Eighteen trials of a designed minibinder against a Paenibacillus adenylate kinase

The target is adenylate kinase and related kinase, from Paenibacillus, possibly one domain of the full protein.

Target sequence: MNRQLMKDTIQMLEQELPPLAGIRITAGSDERYLSDMARTLDAYDMTAQERRVLLGCYWLLRQAMRTHHHVPQDERLAGKAVLDGDFLLSLYYQFAARHGLTELIADMATVNKRIQIRRAEGKGTETELHRQMSRFLMKRYKQVAYEVI

Starting binder, 80 residues: MDLSELLPELHQKVFKLSSLIETKDDDGNKEYVVTLVDFMVDIFKELKEKFKNDSDEINEAIEDFIEILEESRKKIRKKS

Modelled complex:
């Protein structure tokens, strides 16, 4: 079960990133998306450390994009939401770079533009981050072989 | 992927936010903005070291972003 991976990932983020008042590092309302990504990661041959790092990157980037995409109309709340999202994105860059994943940063950079285009076209966007991460995984990692007895 | 595409967009967003918060009569928001800007400056100084041997365009974009963050912080503190 992927609950331990999610717990370990949140713990890793809390330990490695600046302690933050006002921004919560929790699964929260994104638990389903984290669980789906953890399941996708299970298909690939990688270390436990690599799994935590990739899930952590996914969480940070998802939170940044969610924060920017649900900006309140009230100008005071909107300003805070924009800043929070920018800070989360900065944390994503820091975390990914510390773990040698600058290629992930490069590969994921286009997803925001694609989401904006899809929104302008009236299309759904909630799976686009997961799809882009999956494309990165297919390029960089081998799938797990089945055990045969 | 060219990080210079990401940094200008983030850069513009942070600058606009700091201007909006700076004009408000709410010292709690000023402290929050300064705290996050301080963290972001430290983050991008670390990124500058990671990318120091990359293209001049990337290095210049990171340095420009750090300068804008530091300028925003000065404006917020000067008003207090």
């Amino acid at each position: 079960m992927n609950r331990q991976l999610m717990k370990d990932t949140i713990q890793m983020l809390e330990q490695e990133l600046p302690p933050l008042a006002g921004i919560r590092i929790t699964a929260g309302s994104d638990e389903r998306y984290l669980s789906d990504m953890a399941r996708t990661l299970d298909a690939y041959d990688m270390t436990a450390q690599e799994r935590r790092v990739l899930l952590g990157c996914y969480w940070l980037l998802r939170q940044a994009m969610r924060t920017h995409h649900h900006v309140p109309q009230d100008e005071r709340l909107a300003g805070k939401a924009v800043l929070d999202g920018d800070f989360l994105l900065s944390l994503y860059y820091q975390f990914a770079a510390r773990h040698g994943l600058t290629e992930l940063i490069a590969d994921m950079a286009t997803v925001n533009k694609r989401i904006q285009i899809r929104r302008a076209e009236g299309k759904g966007t909630e799976t686009e981050l997961h799809r882009q991460m999956s494309r990165f995984l297919m390029k960089r990692y081998k799938q797990v072989a089945y055990e045969v007895i | 992927m060219d990080l210079s595409e990401l940094l200008p967009e983030l850069h513009q967003k942070v600058f606009k936010l700091s201007s909006l918060i700076e004009t408000k009569d709410d010292d709690g928001n000023k402290e929050y903005v300064v705290t996050l800007v301080d963290f972001m400056v430290d983050i991008f100084k670390e990124l500058k070291e990671k990318f120091k041997n990359d293209s001049d365009e990337i290095n210049e974009a990171i340095e420009d972003f750090i300068e804008i963050l530091e300028e925003s912080r000065k404006k917020i503190r000067k008003k207090s």

Every structure and every effect described here came out of a structure prediction model; none of it has been measured or confirmed by experiment.

Trial 1 was lysine 13 to histidine. Applied to this binder, it was predicted to yield a tighter binder of the target, and it became the new baseline. Residue 13 sits on the binder's first helix. The lysine had hydrogen-bonded to the target's His68 and touched its Val82 and Asp86. The histidine hydrogen-bonded to Asp86 instead, and the binder's Tyr32 gained contact with the target's Ala21. A polar ring beside an acid is a reasonable match, which may be why the change helped.

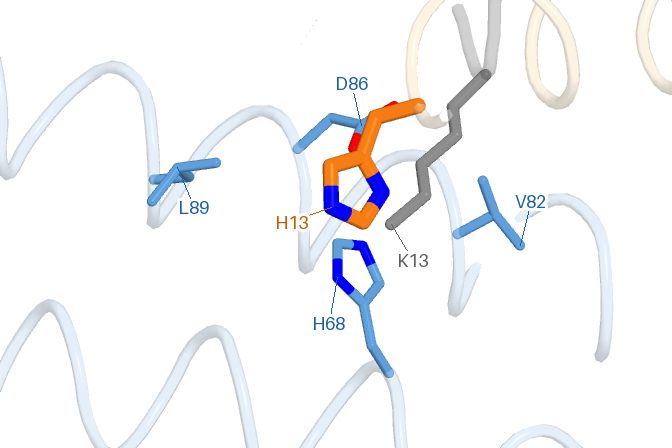
Lysine 13 to histidine, old side chain gray and new one orange, with the target's His68, Val82, Asp86 and Leu89 in blue. The close-ups each come from a single predicted structure, whose polar contacts are dashed; the text goes by what most predictions agree on, which may be fewer bonds.

Trial 2 was phenylalanine 51 to methionine. It was through this substitution that the binder was modified, and its predicted affinity for the target fell sharply, so the baseline stood. Phe51, on the second helix, had rested against the target's Thr102. The model could not place the methionine dependably, so there were no new contacts to read. Perhaps a flexible chain was a poor stand-in for a rigid aromatic ring.

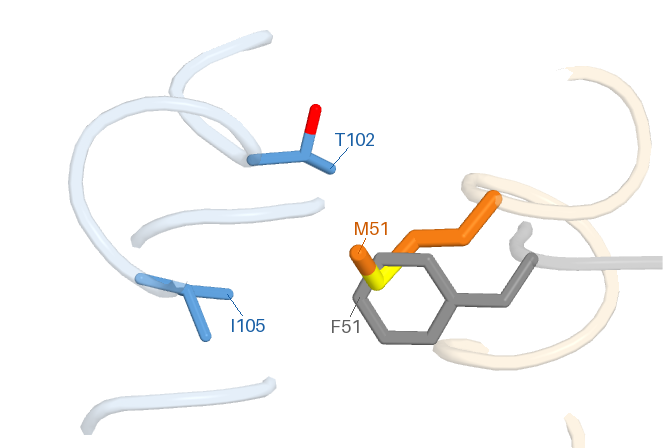
Phenylalanine 51 to methionine, with the target's Thr102 and Ile105.

Trial 3 was glutamic acid 5 to glutamine. Quick pass on this one: it seemed binding-neutral in the prediction, and the baseline was kept. Glu5, in the loop before the first helix, had touched the target's Ala109 and Thr110 and formed a salt bridge with its Lys113. Neutral glutamine kept only a slight contact with Thr110. Elsewhere, the binder's Tyr32 lost contact with Leu83, and its Glu46 lost some contact with Arg98. The salt bridge at position 5 probably contributed little.

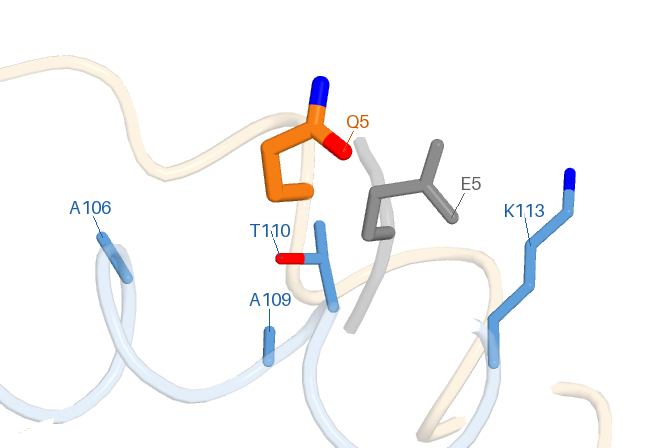
Glutamic acid 5 to glutamine, with the target's Ala106, Ala109, Thr110 and Lys113.

Trial 4 combined glutamic acid 5 to histidine, leucine 6 to isoleucine, leucine 10 to glutamine and phenylalanine 51 to histidine. Applied together, they were predicted to yield a much looser binder, and the baseline stayed. Leu6 had sat against the target's Tyr93 and Ile105, and Leu10 had lightly met Leu89 and Tyr93. Glu5 and Phe51 held the contacts already described. None of the four replacements was placed reliably. Polar side chains at 10 and 51 may have suited these largely nonpolar surroundings badly, but the four effects cannot be separated.

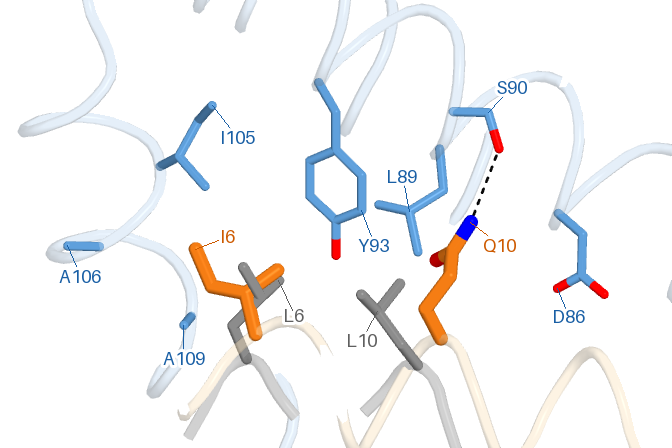
Leucine 6 to isoleucine and leucine 10 to glutamine, with the target's Asp86, Leu89, Ser90, Tyr93, Ile105, Ala106 and Ala109.

Trial 5 combined glutamic acid 9 to asparagine, leucine 10 to glutamine, histidine 13 to phenylalanine and phenylalanine 44 to alanine. It was through these four that the binder was modified, and its predicted affinity fell steeply; the baseline did not move. Glu9 had touched the target's Leu89 and hydrogen-bonded to Tyr93, His13 had hydrogen-bonded to Asp86, and Phe44, on the second helix, had lain against Tyr93. No new side chain had a trustworthy position. One likely contributor is that phenylalanine cannot replace histidine's side-chain hydrogen bond to Asp86.

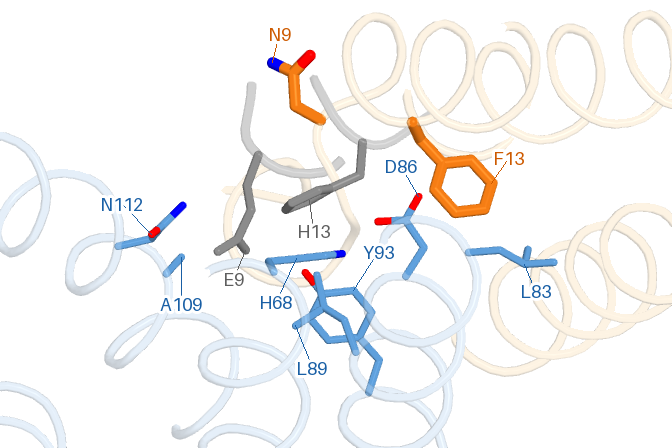
Histidine 13 to phenylalanine and glutamic acid 9 to asparagine, the variant laid onto the earlier design's pose, with the target's His68, Leu83, Asp86, Leu89, Tyr93, Ala109 and Asn112.

Trial 6 combined leucine 10 to phenylalanine, leucine 17 to isoleucine, lysine 24 to histidine and leucine 47 to tryptophan. Quick pass on the set: it seemed to hurt predicted binding badly, and the baseline held. Leu17, on the first helix, had touched the target's Leu83; Lys24, in the following loop, had brushed Arg76; Leu47, on the second helix, had met Tyr93. The new side chains could not be located with confidence. Tryptophan's bulk may have been hard to fit, though nothing here isolates it.

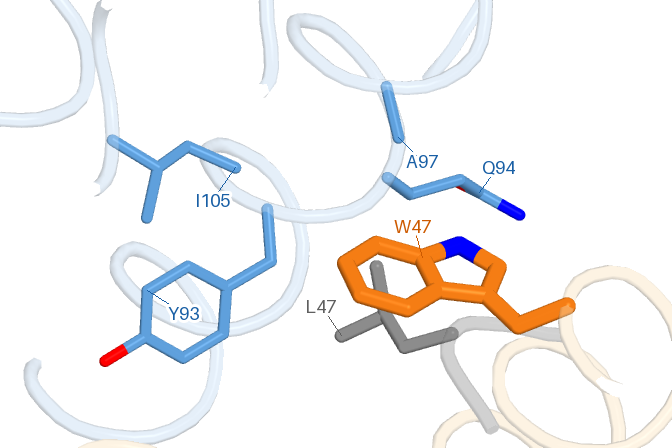
Leucine 47 to tryptophan, with the target's Tyr93, Gln94, Ala97 and Ile105.

Trial 7 was phenylalanine 65 to methionine. Applied to this binder, it was predicted to yield a much looser binder, so the baseline remained. Residue 65 is on the third helix and had no lasting contact with the target before or after. The one loss was elsewhere, where the binder's Met1 left the target's Ala106. That seems too little to explain so large a drop.

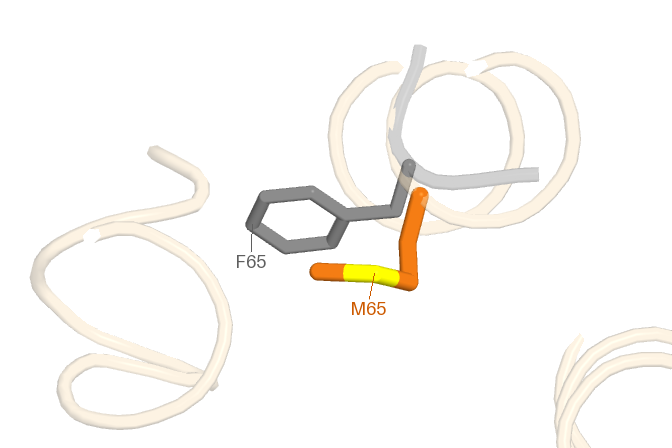
Phenylalanine 65 to methionine, with no target residue close enough to be drawn.

Trial 8 was leucine 17 to tyrosine. It was through this substitution that the binder was modified, and its predicted affinity dropped heavily; the baseline was unchanged. Leu17 had rested on the target's Leu83. The tyrosine, larger and more polar, had no dependable placement, so the contacts do not say why the design suffered.

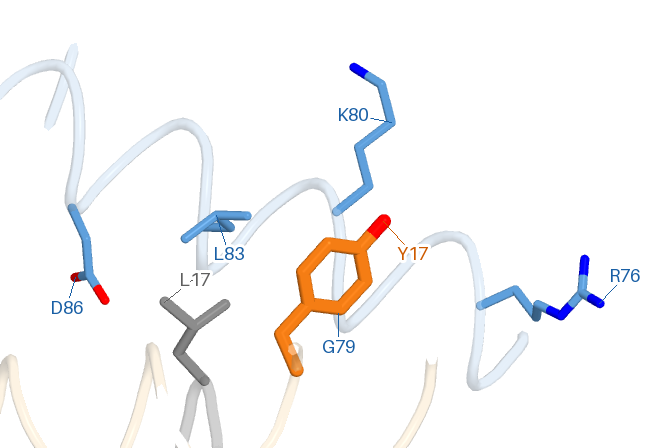
Leucine 17 to tyrosine, with the target's Arg76, Gly79, Lys80, Leu83 and Asp86.

Trial 9 was glutamic acid 46 to histidine. Quick pass: it seemed to hurt predicted binding severely, and the baseline stood. Glu46, on the second helix, had hydrogen-bonded to the target's Gln94 and formed a salt bridge with its Arg98. The histidine's position was unreliable. Losing the negative charge that answered Arg98 is the likeliest reason.

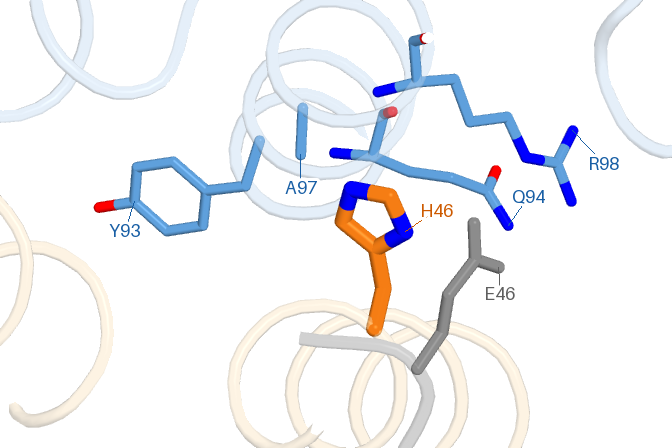
Glutamic acid 46 to histidine, the variant laid onto the earlier design's pose, with the target's Tyr93, Gln94, Ala97 and Arg98.

Trial 10 combined leucine 17 to methionine, leucine 20 to phenylalanine and tyrosine 32 to lysine. Applied together, they were predicted to yield a far looser binder, and the baseline was retained. Leu20, on the first helix, had touched the target's Gly79. Tyr32, on the second, had hydrogen-bonded to Asp84 and to the backbone of Ala21, while also touching Lys80 and Leu83. None of the new side chains was confidently positioned. A lysine near the target's Lys80 would bring like charges together, which may have contributed.

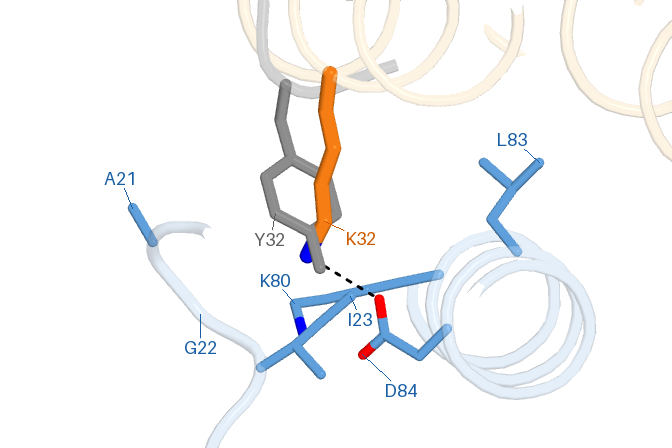
Tyrosine 32 to lysine, with the target's Ala21, Gly22, Ile23, Lys80, Leu83 and Asp84.

Trial 11 combined leucine 20 to phenylalanine, threonine 23 to alanine and aspartic acid 54 to valine. It was through these three that the binder was modified, and its predicted affinity rose, making this the new baseline. Phe20 met the target's Gly79, as the leucine had. Residue 23, on the first helix, and residue 54, in a loop, had no lasting target contact before or after. The binder's Ile43 even lost its contact with Leu91. The larger ring at 20 may have helped, but the contacts do not settle it.

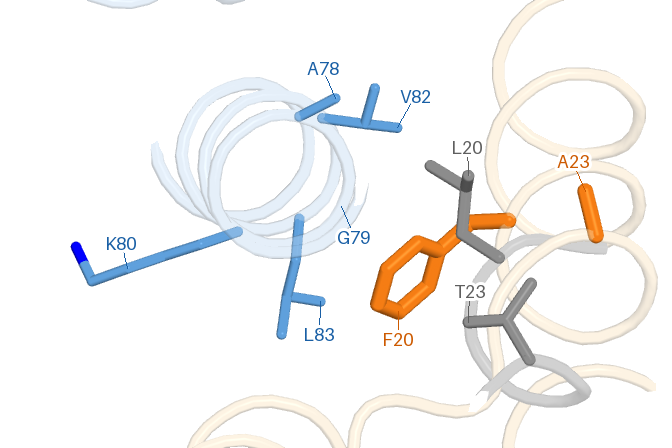
Leucine 20 to phenylalanine and threonine 23 to alanine, with the target's Ala78, Gly79, Lys80, Val82 and Leu83.

Trial 12 combined leucine 3 to phenylalanine, glycine 28 to glutamic acid and phenylalanine 51 to tyrosine. Quick pass: the set seemed to hurt predicted binding greatly, and the baseline stayed. In the first loop, Phe3 kept the target's Ala106 and added Thr102. Residue 28, at the second helix, had no steady contact either way. Tyr51 kept Thr102 but lost Ile105, and the binder's Tyr32 lost its hydrogen bond to the backbone of Ala21. The added hydroxyl at 51 may have fitted poorly beside greasy Ile105.

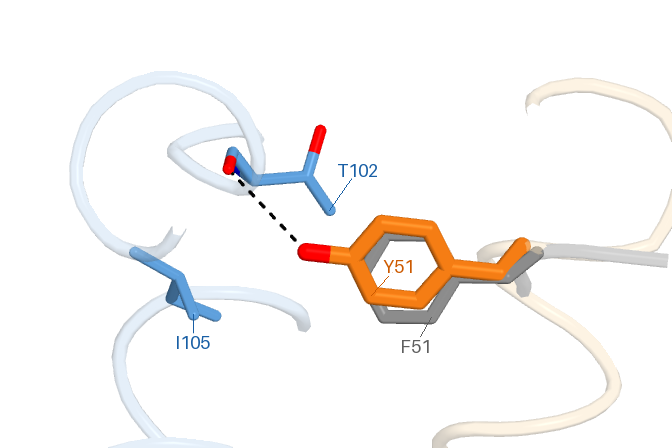
Phenylalanine 51 to tyrosine, with the target's Thr102 and Ile105.

Trial 13 combined leucine 3 to arginine, lysine 16 to arginine, lysine 24 to leucine and glutamic acid 46 to alanine. Applied together, they were predicted to yield a much looser binder, leaving the baseline in place. Leu3 had touched the target's Ala106, Lys16 had grazed Val82, and Lys24 no longer had a steady contact. The replacements had no dependable positions. Alanine at 46 could not supply the charge for Arg98, a probable part of the loss.

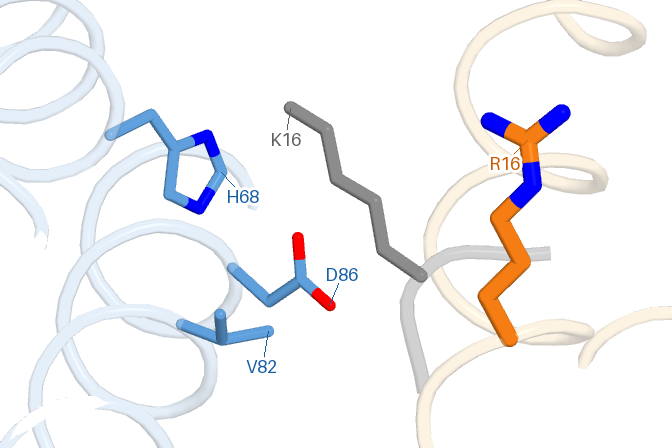
Lysine 16 to arginine, the variant laid onto the earlier design's pose, with the target's His68, Val82 and Asp86.

Trial 14 combined tyrosine 32 to alanine, glutamic acid 46 to serine and lysine 50 to glutamic acid. It was through these three that the binder was modified, and its predicted affinity fell far; the baseline held. Ala32 kept only a faint touch on the target's Lys80, and Ser46 a faint one on Gln94. Glu50, on the second helix, still met Ala97, as the lysine had. His13 gained hydrogen bonds to Ser90 and the backbone of Asp86, and Ile43 reached Phe87. Those gains apparently did not repay the contacts lost at 32 and 46.

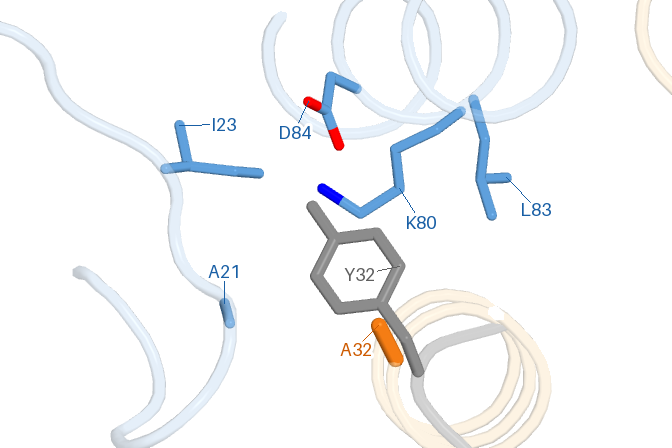
Tyrosine 32 to alanine, with the target's Ala21, Ile23, Lys80, Leu83 and Asp84.

Trial 15 combined glutamic acid 9 to methionine, histidine 13 to methionine, methionine 40 to valine and glutamic acid 46 to tryptophan. Quick pass: together they seemed to hurt predicted binding drastically, and the baseline was kept. Met40, on the second helix, had touched the target's Asp86 and Phe87. No replacement was placed reliably. Nonpolar side chains at 9, 13 and 46 gave up polar partners in Tyr93, Asp86 and Arg98, a plausible but unseparated cause.

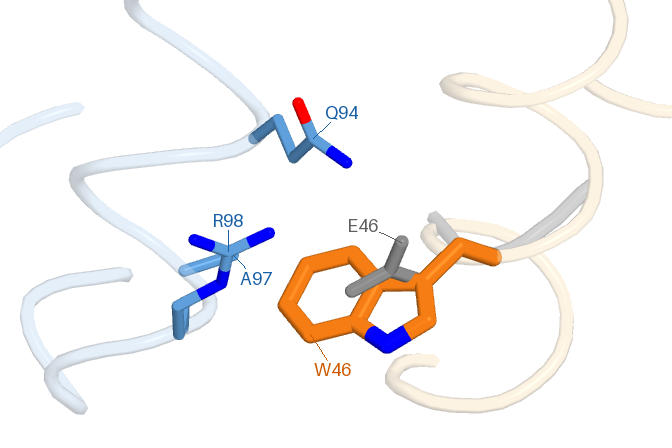
Glutamic acid 46 to tryptophan, with the target's Gln94, Ala97 and Arg98.

Trial 16 combined leucine 17 to tyrosine, lysine 24 to serine, aspartic acid 25 to glycine and phenylalanine 39 to isoleucine. Applied together, they were predicted to yield a tighter binder, which became the baseline. Tyr17 met the target's Val82 and Leu83 and hydrogen-bonded to Asp86, where the leucine had only grazed Leu83. Loop residues 24 and 25 had no steady contact throughout. Ile39, on the second helix, kept Pro18 and Phe87, and Leu3 gained Tyr93. Tyr17's new contacts may have helped, yet the same substitution failed alone in trial 8, so its value seems to depend on the rest of the design.

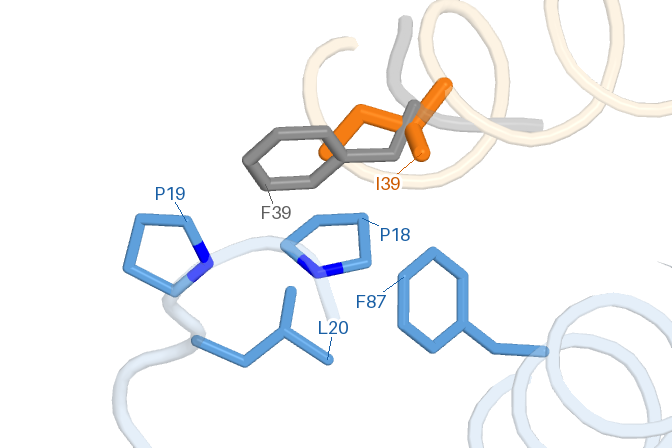
Phenylalanine 39 to isoleucine, with the target's Pro18, Pro19, Leu20 and Phe87.

Trial 17 was phenylalanine 65 to methionine, now on the newer baseline. It was through this substitution that the binder was modified, and its predicted affinity rose, giving another new baseline. Residue 65 still had no steady target contact. Elsewhere, Leu6 gained a hydrogen bond from its backbone to the target's Tyr93, Leu7 reached Asp86, and Ile43 regained Leu91, while Leu3 lost Tyr93. Any benefit must be indirect, and the contacts do not explain why trial 7 went the other way.

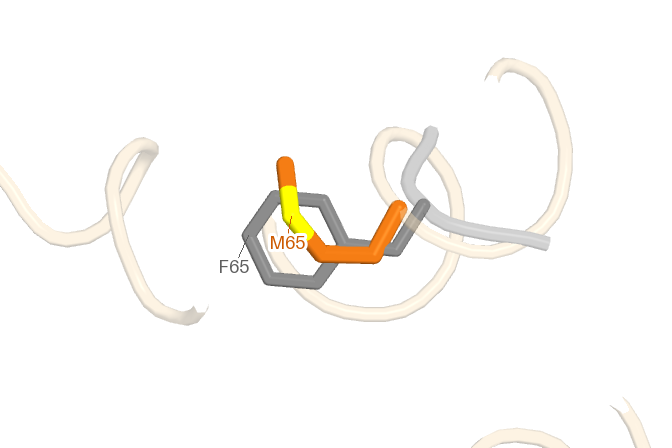
Phenylalanine 65 to methionine on the later baseline, with no target residue close enough to be drawn.

Trial 18 combined leucine 6 to proline, valine 33 to threonine, glutamic acid 46 to isoleucine and phenylalanine 51 to leucine. Quick pass: the set seemed to hurt predicted binding, and the baseline stood. Pro6 lost both the backbone hydrogen bond and the contact with the target's Tyr93. Thr33, on the second helix, kept Leu83. Ile46 lost Gln94 and Arg98, and Leu51 kept Thr102 but not Ile105. Glu5 gained Lys113 and Phe20 gained Leu83, but Leu7 lost Asp86 and Leu89, and Lys16 lost Val82. Uncharged isoleucine facing Arg98 is one likely weakness among several.

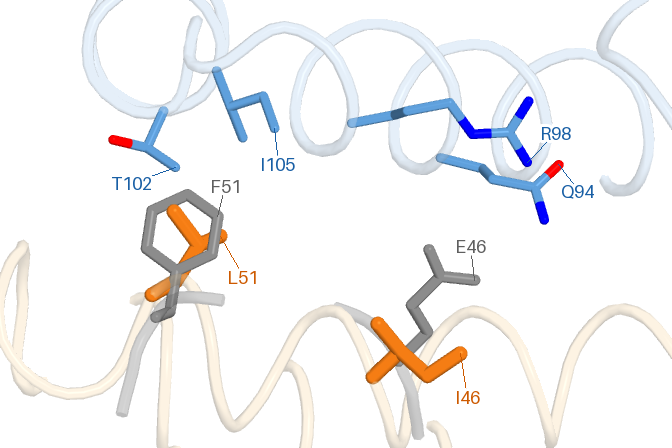
Phenylalanine 51 to leucine and glutamic acid 46 to isoleucine, with the target's Gln94, Arg98, Thr102 and Ile105.

The overall best was therefore the design from trial 17, predicted to bind far better than the start. It carries the substitutions of trials 1, 11, 16 and 17.

Final binder: MDLSELLPELHQHVFKYSSFIEASGDDGNKEYVVTLVDIMVDIFKELKEKFKNVSDEINEAIEDMIEILEESRKKIRKKS

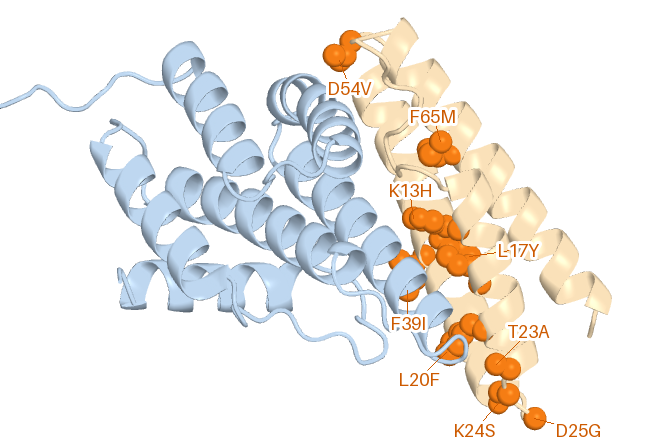
The whole final complex, target pale blue and binder pale orange, with side chains that differ from the start as orange spheres.

So what does this target want from a binder? The predictions favor an acid at position 46, facing the target's Gln94 and Arg98. Histidine failed there alone, and alanine, serine, tryptophan and isoleucine all failed in company. They favor phenylalanine at 51, against Thr102 and Ile105: methionine failed alone, and histidine, tyrosine and leucine in groups. At 13, histidine beat lysine in a direct comparison, pairing with Asp86; phenylalanine and methionine appeared only in losing groups.

Other lessons are softer. Tyrosine at 32 spans Ala21, Lys80, Leu83 and Asp84, and both groups that replaced it lost. Tyrosine at 17 and phenylalanine at 20 belong to the best design, but each also appeared in a losing trial, so context matters. At 39, isoleucine and phenylalanine reached the same two residues, Pro18 and Phe87. Around Tyr93, the best design keeps nonpolar side chains at 6, 44 and 47, though changes there were never tested singly.

What the predictions advise against is giving up the negative charge at 46 or the phenylalanine at 51. More tentatively, they warn against removing the tyrosine at 32 or the polar group at 13. Position 5 looked forgiving when glutamine replaced glutamic acid. Position 65 is a caution of another kind: the same substitution, far from the target, went both ways, so a change is best judged again whenever the design around it has moved.